Interviewer: The target is a C-type lectin domain-containing protein from Enterobius vermicularis: KQQAANCSYPHISVPEIPACYFEVKETGNYSEVSNRCQEHGMHVASVLSKKENDFLLTFLMGKYGNSFEHFLGLTEQGTWEDGSPVSFINGSSRCNVALTRFGWKCRMYTEHSAICKRIKVD

The starting nanobody, numbered sequentially along its chain, is: QVQLVESGGGLVQAGGSLRLSCAASGLTFSLYLMGWFRQAPGKEREFVAAILWDGTTFYADSVKGRFTISRDNSKNTQYLQMNSLKPEDTAVYYCAAVLNGSEDENDSSAYWGQGTQVTVSS

Predicted complex (target, then binder):
Amino acid sequence: KQQAANCSYPHISVPEIPACYFEVKETGNYSEVSNRCQEHGMHVASVLSKKENDFLLTFLMGKYGNSFEHFLGLTEQGTWEDGSPVSFINGSSRCNVALTRFGWKCRMYTEHSAICKRIKVD
Amino acid sequence: QVQLVESGGGLVQAGGSLRLSCAASGLTFSLYLMGWFRQAPGKEREFVAAILWDGTTFYADSVKGRFTISRDNSKNTQYLQMNSLKPEDTAVYYCAAVLNGSEDENDSSAYWGQGTQVTVSS
């Protein structure tokens, strides 16, 4: 679909990664932020390569400096919410994780912002 | 004592071009993820472009096709070439450098310059 191939404001895309991203700034537990991603037709983001991780890190650190924690879509079963194969891990796994400047950290009982992602189909 | 100094901003007519430079001292560019962000009055700082150490580039949808990020490691300088400028590109543009921690350290640090004003008149 044309909408799935292109991202519209306020989503972000880059040519090198076939995905649209959206930041859920309002903090919540994993379920709450996952629901917010789904309201935008997205899932909490999978991270499938070091390159993708580096992009997201650059985006968040450039925007917030050293003080950010954003959920990624890793489930307690060690799978991505969007169903992507687990091909890259940068820290904790088999828990809901947040992307931090120290890598991925388990955040099971706290509230955070989130990165949402929709994989482009084209 | 990392320092990033942006230059090249100014006033330009819509449709025109500017080239921003970000000169760095106290760091070795090949170890950093580099990026540009911008902030218009009353708005949040937003991502514009990034370049990884392997040369991979990322661009926000709003600038894709018009802006080009590059770097010259021998001069410790990164550049943002901005073509086909529009009034909505008016903002203070910030250079950012992110030191991506090794797997063993898993710690990243961000540095920003002071910003350079870009004003695009209609």
């Amino acid at each position: 679909k044309q909408q799935a191939a292109n991202c519209s404001y306020p989503h972000i895309s880059v040519p090198e990664i076939p995905a649209c991203y959206f930041e859920v700034k309002e903090t919540g537990n994993y379920s709450e932020v996952s629901n917010r991603c789904q309201e935008h037709g997205m899932h909490v983001a999978s991270v499938l390569s070091k390159k993708e991780n580096d992009f997201l890190l650059t985006f968040l650190m450039g925007k917030y400096g050293n003080s950010f924690e954003h959920f990624l879509g890793l489930t307690e079963q060690g799978t991505w919410e969007d169903g992507s194969p687990v091909s890259f891990i940068n820290g904790s796994s088999r828990c809901n994780v947040a992307l931090t400047r120290f890598g991925w950290k388990c955040r099971m009982y706290t509230e955070h912002s989130a990165i949402c992602k929709r994989i482009k189909v084209d | 004592q990392v320092q990033l100094v942006e230059s090249g901003g100014g006033l330009v007519q819509a449709g025109g071009s500017l080239r921003l430079s970000c000169a760095a001292s106290g760091l070795t560019f090949s170890l950093y993820l580099m990026g540009w962000f911008r902030q218009a009055p009353g708005k949040e700082r937003e991502f514009v472009a990034a370049i990884l150490w392997d040369g991979t580039t990322f661009y926000a949808d709003s600038v894709k096709g018009r802006f080009t990020i590059s770097r010259d490691n021998s001069k410790n300088t990164q550049y943002l070439q901005m073509n086909s400028l529009k009034p909505e590109d008016t903002a203070v543009y910030y250079c950012a450098a992110v030191l991506n921690g090794s797997e063993d350290e898993n710690d990243s640090s961000a540095y920003w310059g002071q910003g350079t004003q870009v004003t695009v008149s209609s």

Every structure and binding outcome discussed here is computed rather than measured.

Say we engineer Y59L+N106F+S108L into the binder. Gain, loss, or no real change?

Designer: A predicted gain, making this the current lead. Binder N106 only grazes the target, whereas F106 rests against target L57, N90 and F102. Binder L108 keeps serine's backbone hydrogen bonds with target R101 and its contact with M61, and adds L57. Position 59 stays peripheral. Covering hydrophobic surface probably helps, though this design cannot apportion the credit.

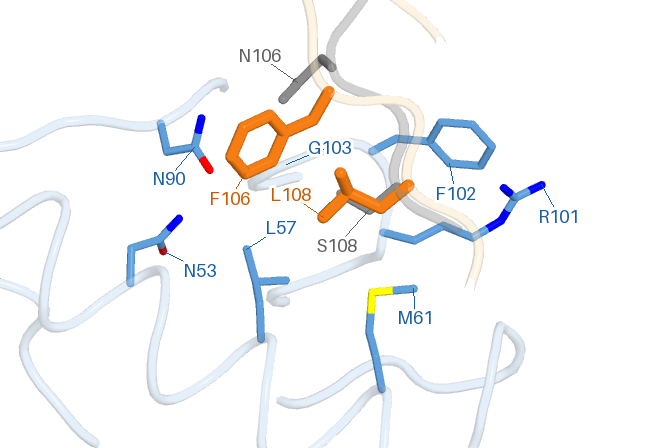
S108L and N106F near target L57, M61, R101 and F102, with old side chains gray, new ones orange and target residues blue. Throughout, dashed lines are the polar contacts of just the one model drawn; the description keeps to bonds found in a majority of the models.

Interviewer: How would binding shift if the lead took on L33E+L59F+F106Y?

Designer: It would likely weaken sharply, and no reliable bound arrangement emerges. Binder L33 lies against target T58, where burying a charge could be costly, but any of the three mutations may contribute.

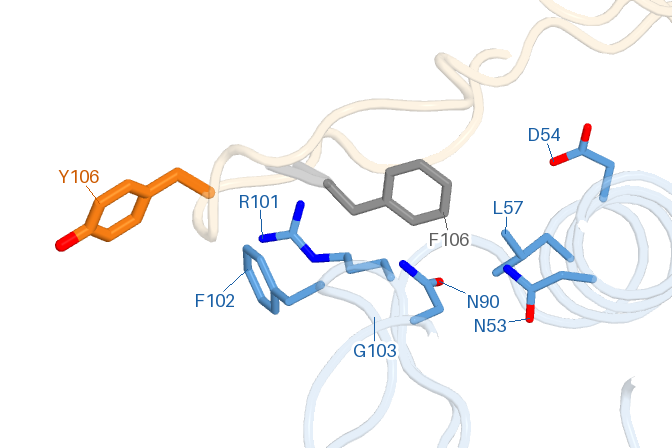
F106Y, overlaid on the earlier design's pose, near target L57, N90 and F102.

Interviewer: Characterise the binding outcome of A110L.

Designer: Improved binding is predicted, so it joins the lead. Like alanine, leucine touches target M61 and makes a backbone hydrogen bond to N66. It may cover the methionine better, but the contacts don't explain the gain: both it and binder W112 lose touch with target G65, and W112 loses its hydrogen bond to target G62.

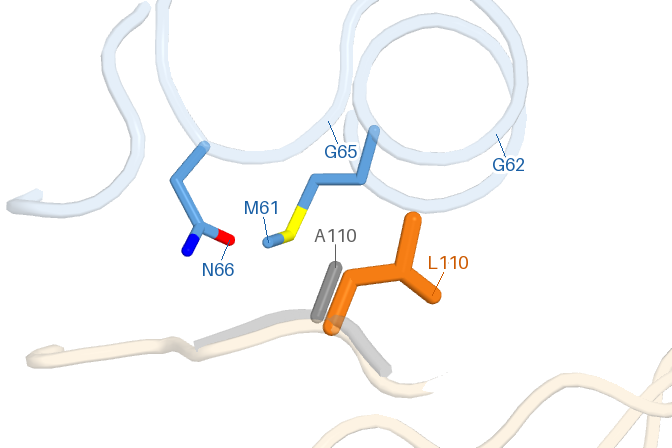
A110L beside target M61, G62, G65 and N66.

Interviewer: Would L52I count as an affinity-maturing change?

Designer: Yes, predicted affinity rises, and the mutation is carried forward. Either side chain sits against target D54. Elsewhere, binder L59 gains a backbone hydrogen bond to target E16 and binder L108 settles against target R101, while binder E44 loses its salt bridges to target K25 and K63. Branching nearer the backbone may subtly reseat the binder.

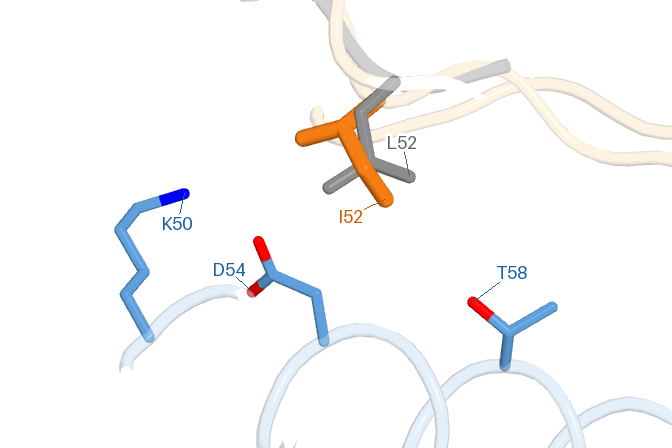
L52I near target K50, D54 and T58.

Interviewer: Is F106W+L108I+L110V likely to gain or lose affinity?

Designer: Likely to lose a great deal, with no dependable complex predicted. In the current lead, these CDR3 residues cover target L57, M61 and F102. All three replacements are hydrophobic, so shape probably matters too.

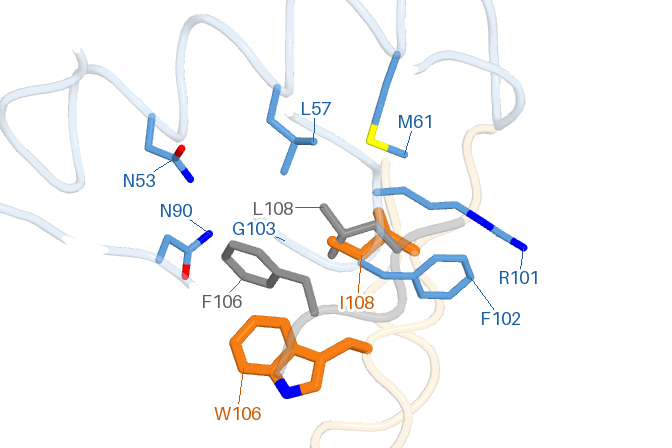
L108I and F106W near target L57, M61, R101 and F102.

Interviewer: Say we introduce Y32V. Gain, loss, or no real change?

Designer: A large predicted loss. In CDR1, Y32 hydrogen-bonds to target D54 and leans on both D54 and L57. Valine makes no lasting contact, presumably because it is too short. The salt bridge from binder D54 to target K50 also disappears.

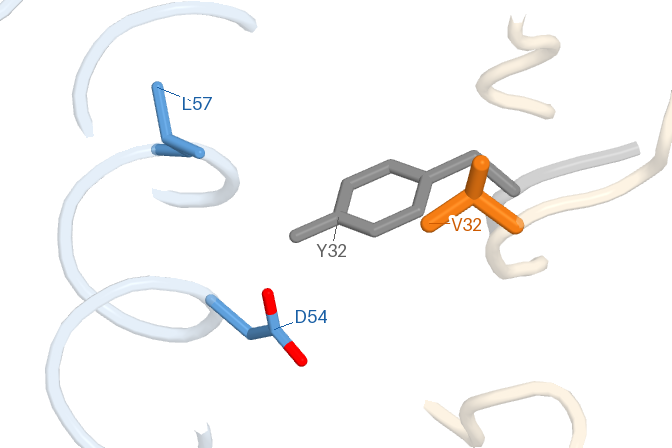
Y32V beside target D54 and L57.

Interviewer: How would binding shift with Y32A?

Designer: It would likely weaken greatly. Alanine also fails to reach the target helix, and as with valine, binder I52 comes away from target D54. Together, these designs suggest that the ring supports neighbouring contacts as well as its own.

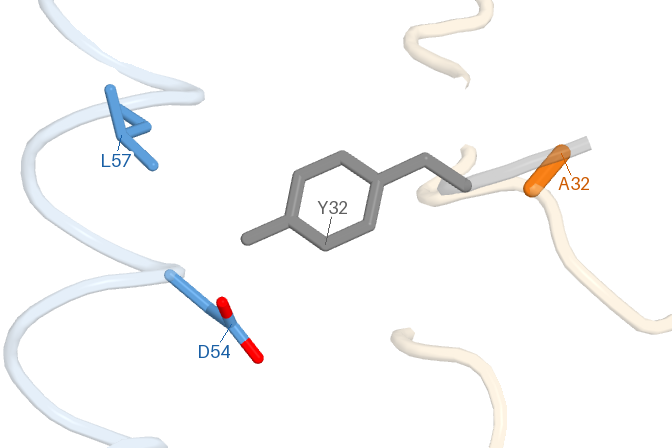
Y32A beside target D54 and L57.

Interviewer: Characterise the outcome of I52L+L59Y+L108S.

Designer: Severely impaired binding is predicted. These reversions leave F106 and L110 in place, yet the binder has no convincing placement. Removing the leucine that lies against target L57, M61 and R101 is one plausible cause, though this design doesn't isolate it.

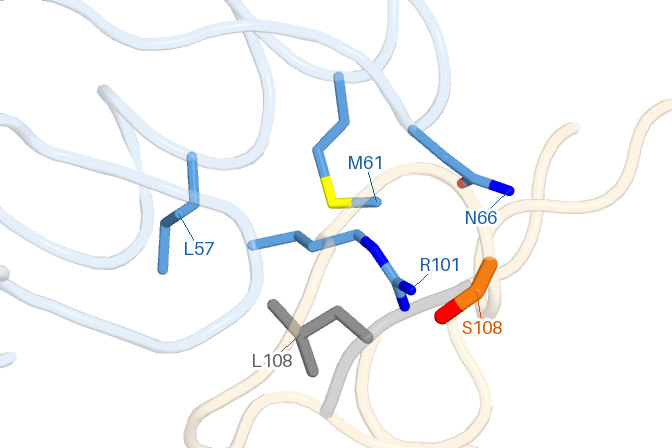
L108S, overlaid on the earlier design's pose, near target L57, M61 and R101.

Interviewer: Would L33F+F58Y+L110I mature affinity?

Designer: No, it erodes predicted affinity. Binder F33 still meets target T58, and binder I110 keeps target M61 while adding G65. Binder Y58 gains a hydrogen bond to the backbone of target K51 but leaves target D54. The salt bridge to target K50 and the backbone bond to E16 also go, which may contribute.

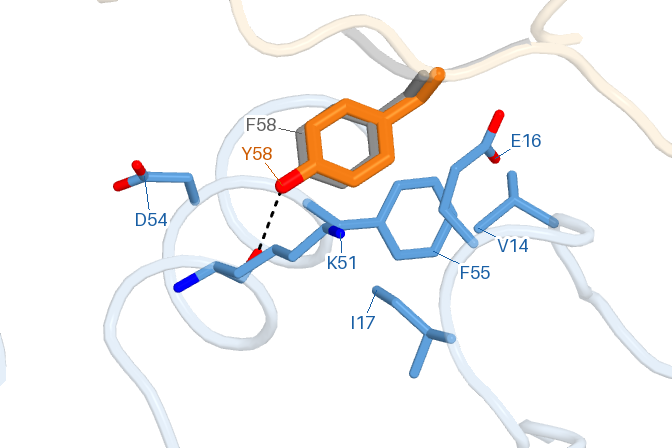
F58Y among target E16, I17, K51, D54 and F55.

Interviewer: Assess whether F106Y alone is likely to gain or lose affinity.

Designer: Likely neither, so the lead keeps F106. Tyrosine loses contact with target N90 but retains L57 and F102, which seem to be the partners that matter. The earlier loss with L33E+L59F+F106Y therefore probably involves the other mutations.

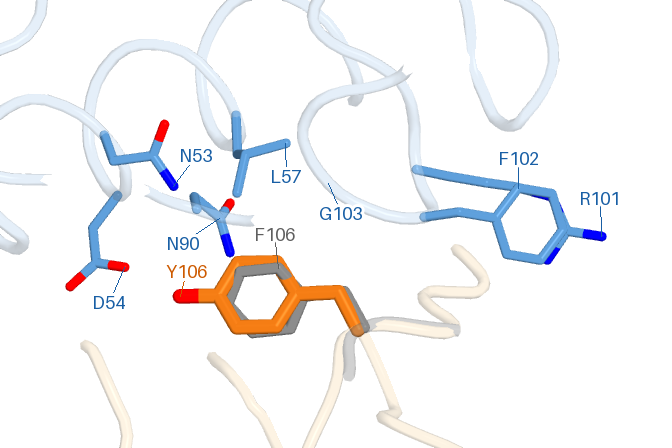
F106Y near target L57, N90 and F102.

Interviewer: Say we build in L33D+F106Y+L108I. Gain, loss, or no real change?

Designer: A heavy predicted loss, with no trustworthy bound structure. Since F106Y alone is tolerated, suspicion falls on the charge near target T58, the altered branching at binder position 108, or both.

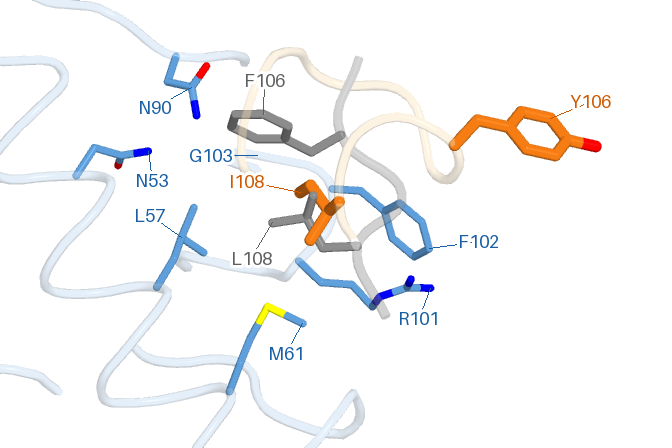
L108I and F106Y near target L57, M61, R101 and F102.

Interviewer: How would binding shift if the binder took on D107N?

Designer: It would probably not shift, and the lead keeps D107. The salt bridge to target R101 becomes a hydrogen bond, while contact with target F102 persists. A neutral polar partner apparently serves this arginine about as well.

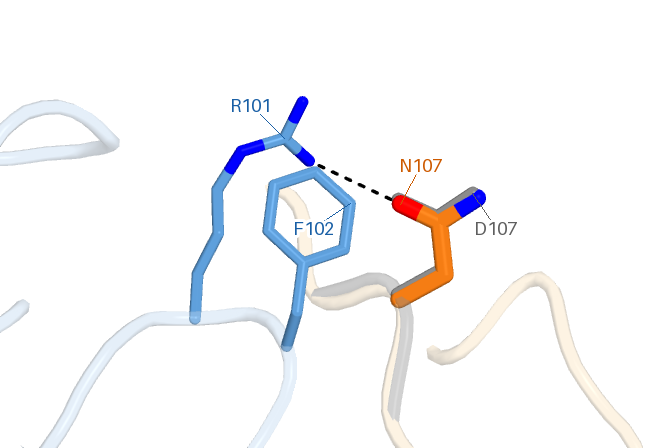
D107N beside target R101 and F102.

Interviewer: Characterise the outcome of Y32F+T57S+F106M.

Designer: Predicted binding is essentially unchanged, so the lead stands. Binder F32 gives up the hydrogen bond but still lies against target D54 and L57, suggesting that the ring matters more than the hydroxyl. Binder M106 keeps target L57 and F102, and binder position 57 only brushes target E16 either way. Offsetting effects remain possible.

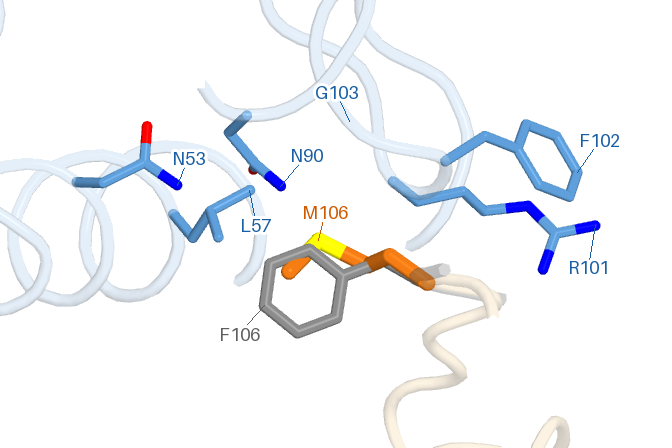
F106M near target L57, N90 and F102.

Interviewer: Would L108S alone be affinity-maturing?

Designer: No, predicted affinity falls steeply, and no credible complex forms. Serine presumably cannot replace leucine's hydrophobic cover over target L57 and M61. The starting design does dock with serine here, and the contacts don't explain why the current lead is so dependent on leucine.

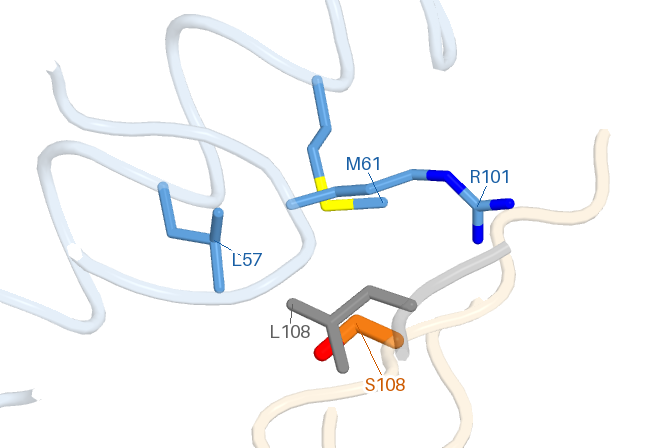
L108S beside target L57, M61 and R101.

Interviewer: Is L108H likely to gain or lose affinity?

Designer: Likely to lose a lot. Histidine retains target L57 and one backbone hydrogen bond to R101, but loses M61 and the backbone-to-backbone pairing with R101. A flat, polar ring seems ill suited here, and the restored salt bridges from binder E44 don't compensate.

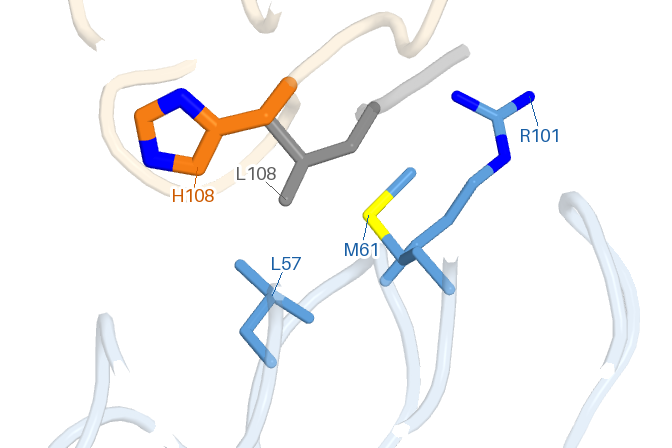
L108H beside target L57, M61 and R101.

Interviewer: Say we make F58Y by itself. Gain, loss, or no real change?

Designer: A large predicted loss. This CDR2 ring sits among target E16, I17, K51, D54 and F55. Tyrosine adds a hydrogen bond to the K51 backbone but loses I17 and D54, perhaps because accommodating the hydroxyl displaces the ring. Why L33F+F58Y+L110I suffers less is unclear, though it keeps target I17.

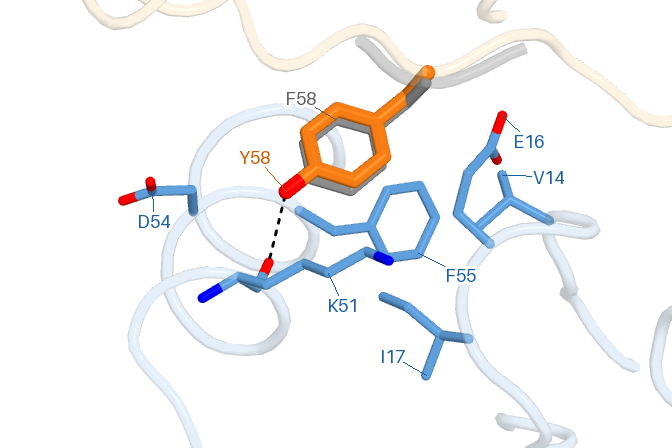
F58Y among target E16, I17, K51, D54 and F55.

Interviewer: How would binding shift with D54E+F58W+E105Y?

Designer: It would likely weaken. Binder E54 escapes the like charge of target D54 but forfeits the salt bridge to target K50. Binder W58 trades target I17 for V14, binder Y105 finds no stable partner, and the backbone bond to target E16 goes. The longer acid or bulkier ring may disturb CDR2's fit.

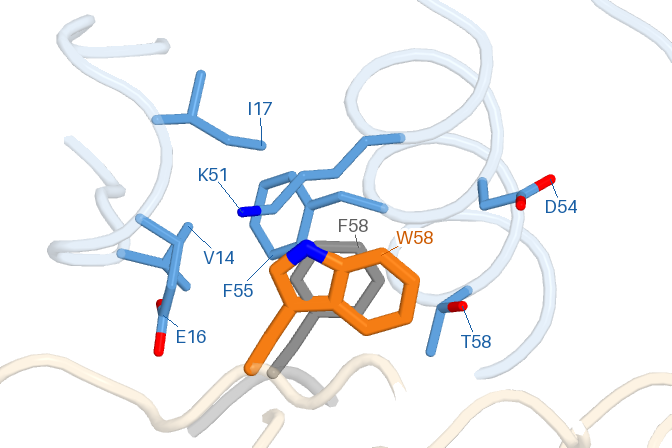
F58W among target V14, E16, I17, K51, D54 and F55.

Interviewer: Which design is best overall?

Designer: The one carrying L52I+Y59L+N106F+S108L+A110L, which has a confidently modelled interface and is predicted to bind far better than the start: QVQLVESGGGLVQAGGSLRLSCAASGLTFSLYLMGWFRQAPGKEREFVAAIIWDGTTFLADSVKGRFTISRDNSKNTQYLQMNSLKPEDTAVYYCAAVLNGSEDEFDLSLYWGQGTQVTVSS

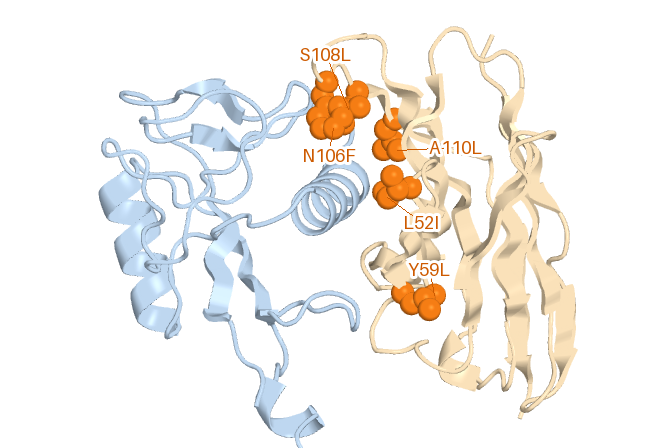
The final complex, with the target pale blue, the binder pale orange and side chains that differ from the start as orange spheres.

Interviewer: What does this target want from a binder?

Designer: The predictions favor hydrophobic CDR3 side chains over target L57, M61 and F102. That means leucine at binder position 108, with its backbone paired to target R101, leucine at 110, and phenylalanine at 106, where tyrosine and possibly methionine also serve. Binder position 107 accepts aspartate or asparagine.

Along the target helix bearing K51, D54 and F55, they favor an aromatic ring at binder position 32, isoleucine at 52 and phenylalanine at 58. They disfavor small residues at 32, serine or histidine at 108, and tyrosine at 58, despite its extra hydrogen bond. Acids at 33 and isoleucine at 108 also look risky, though that evidence comes only from combined mutations.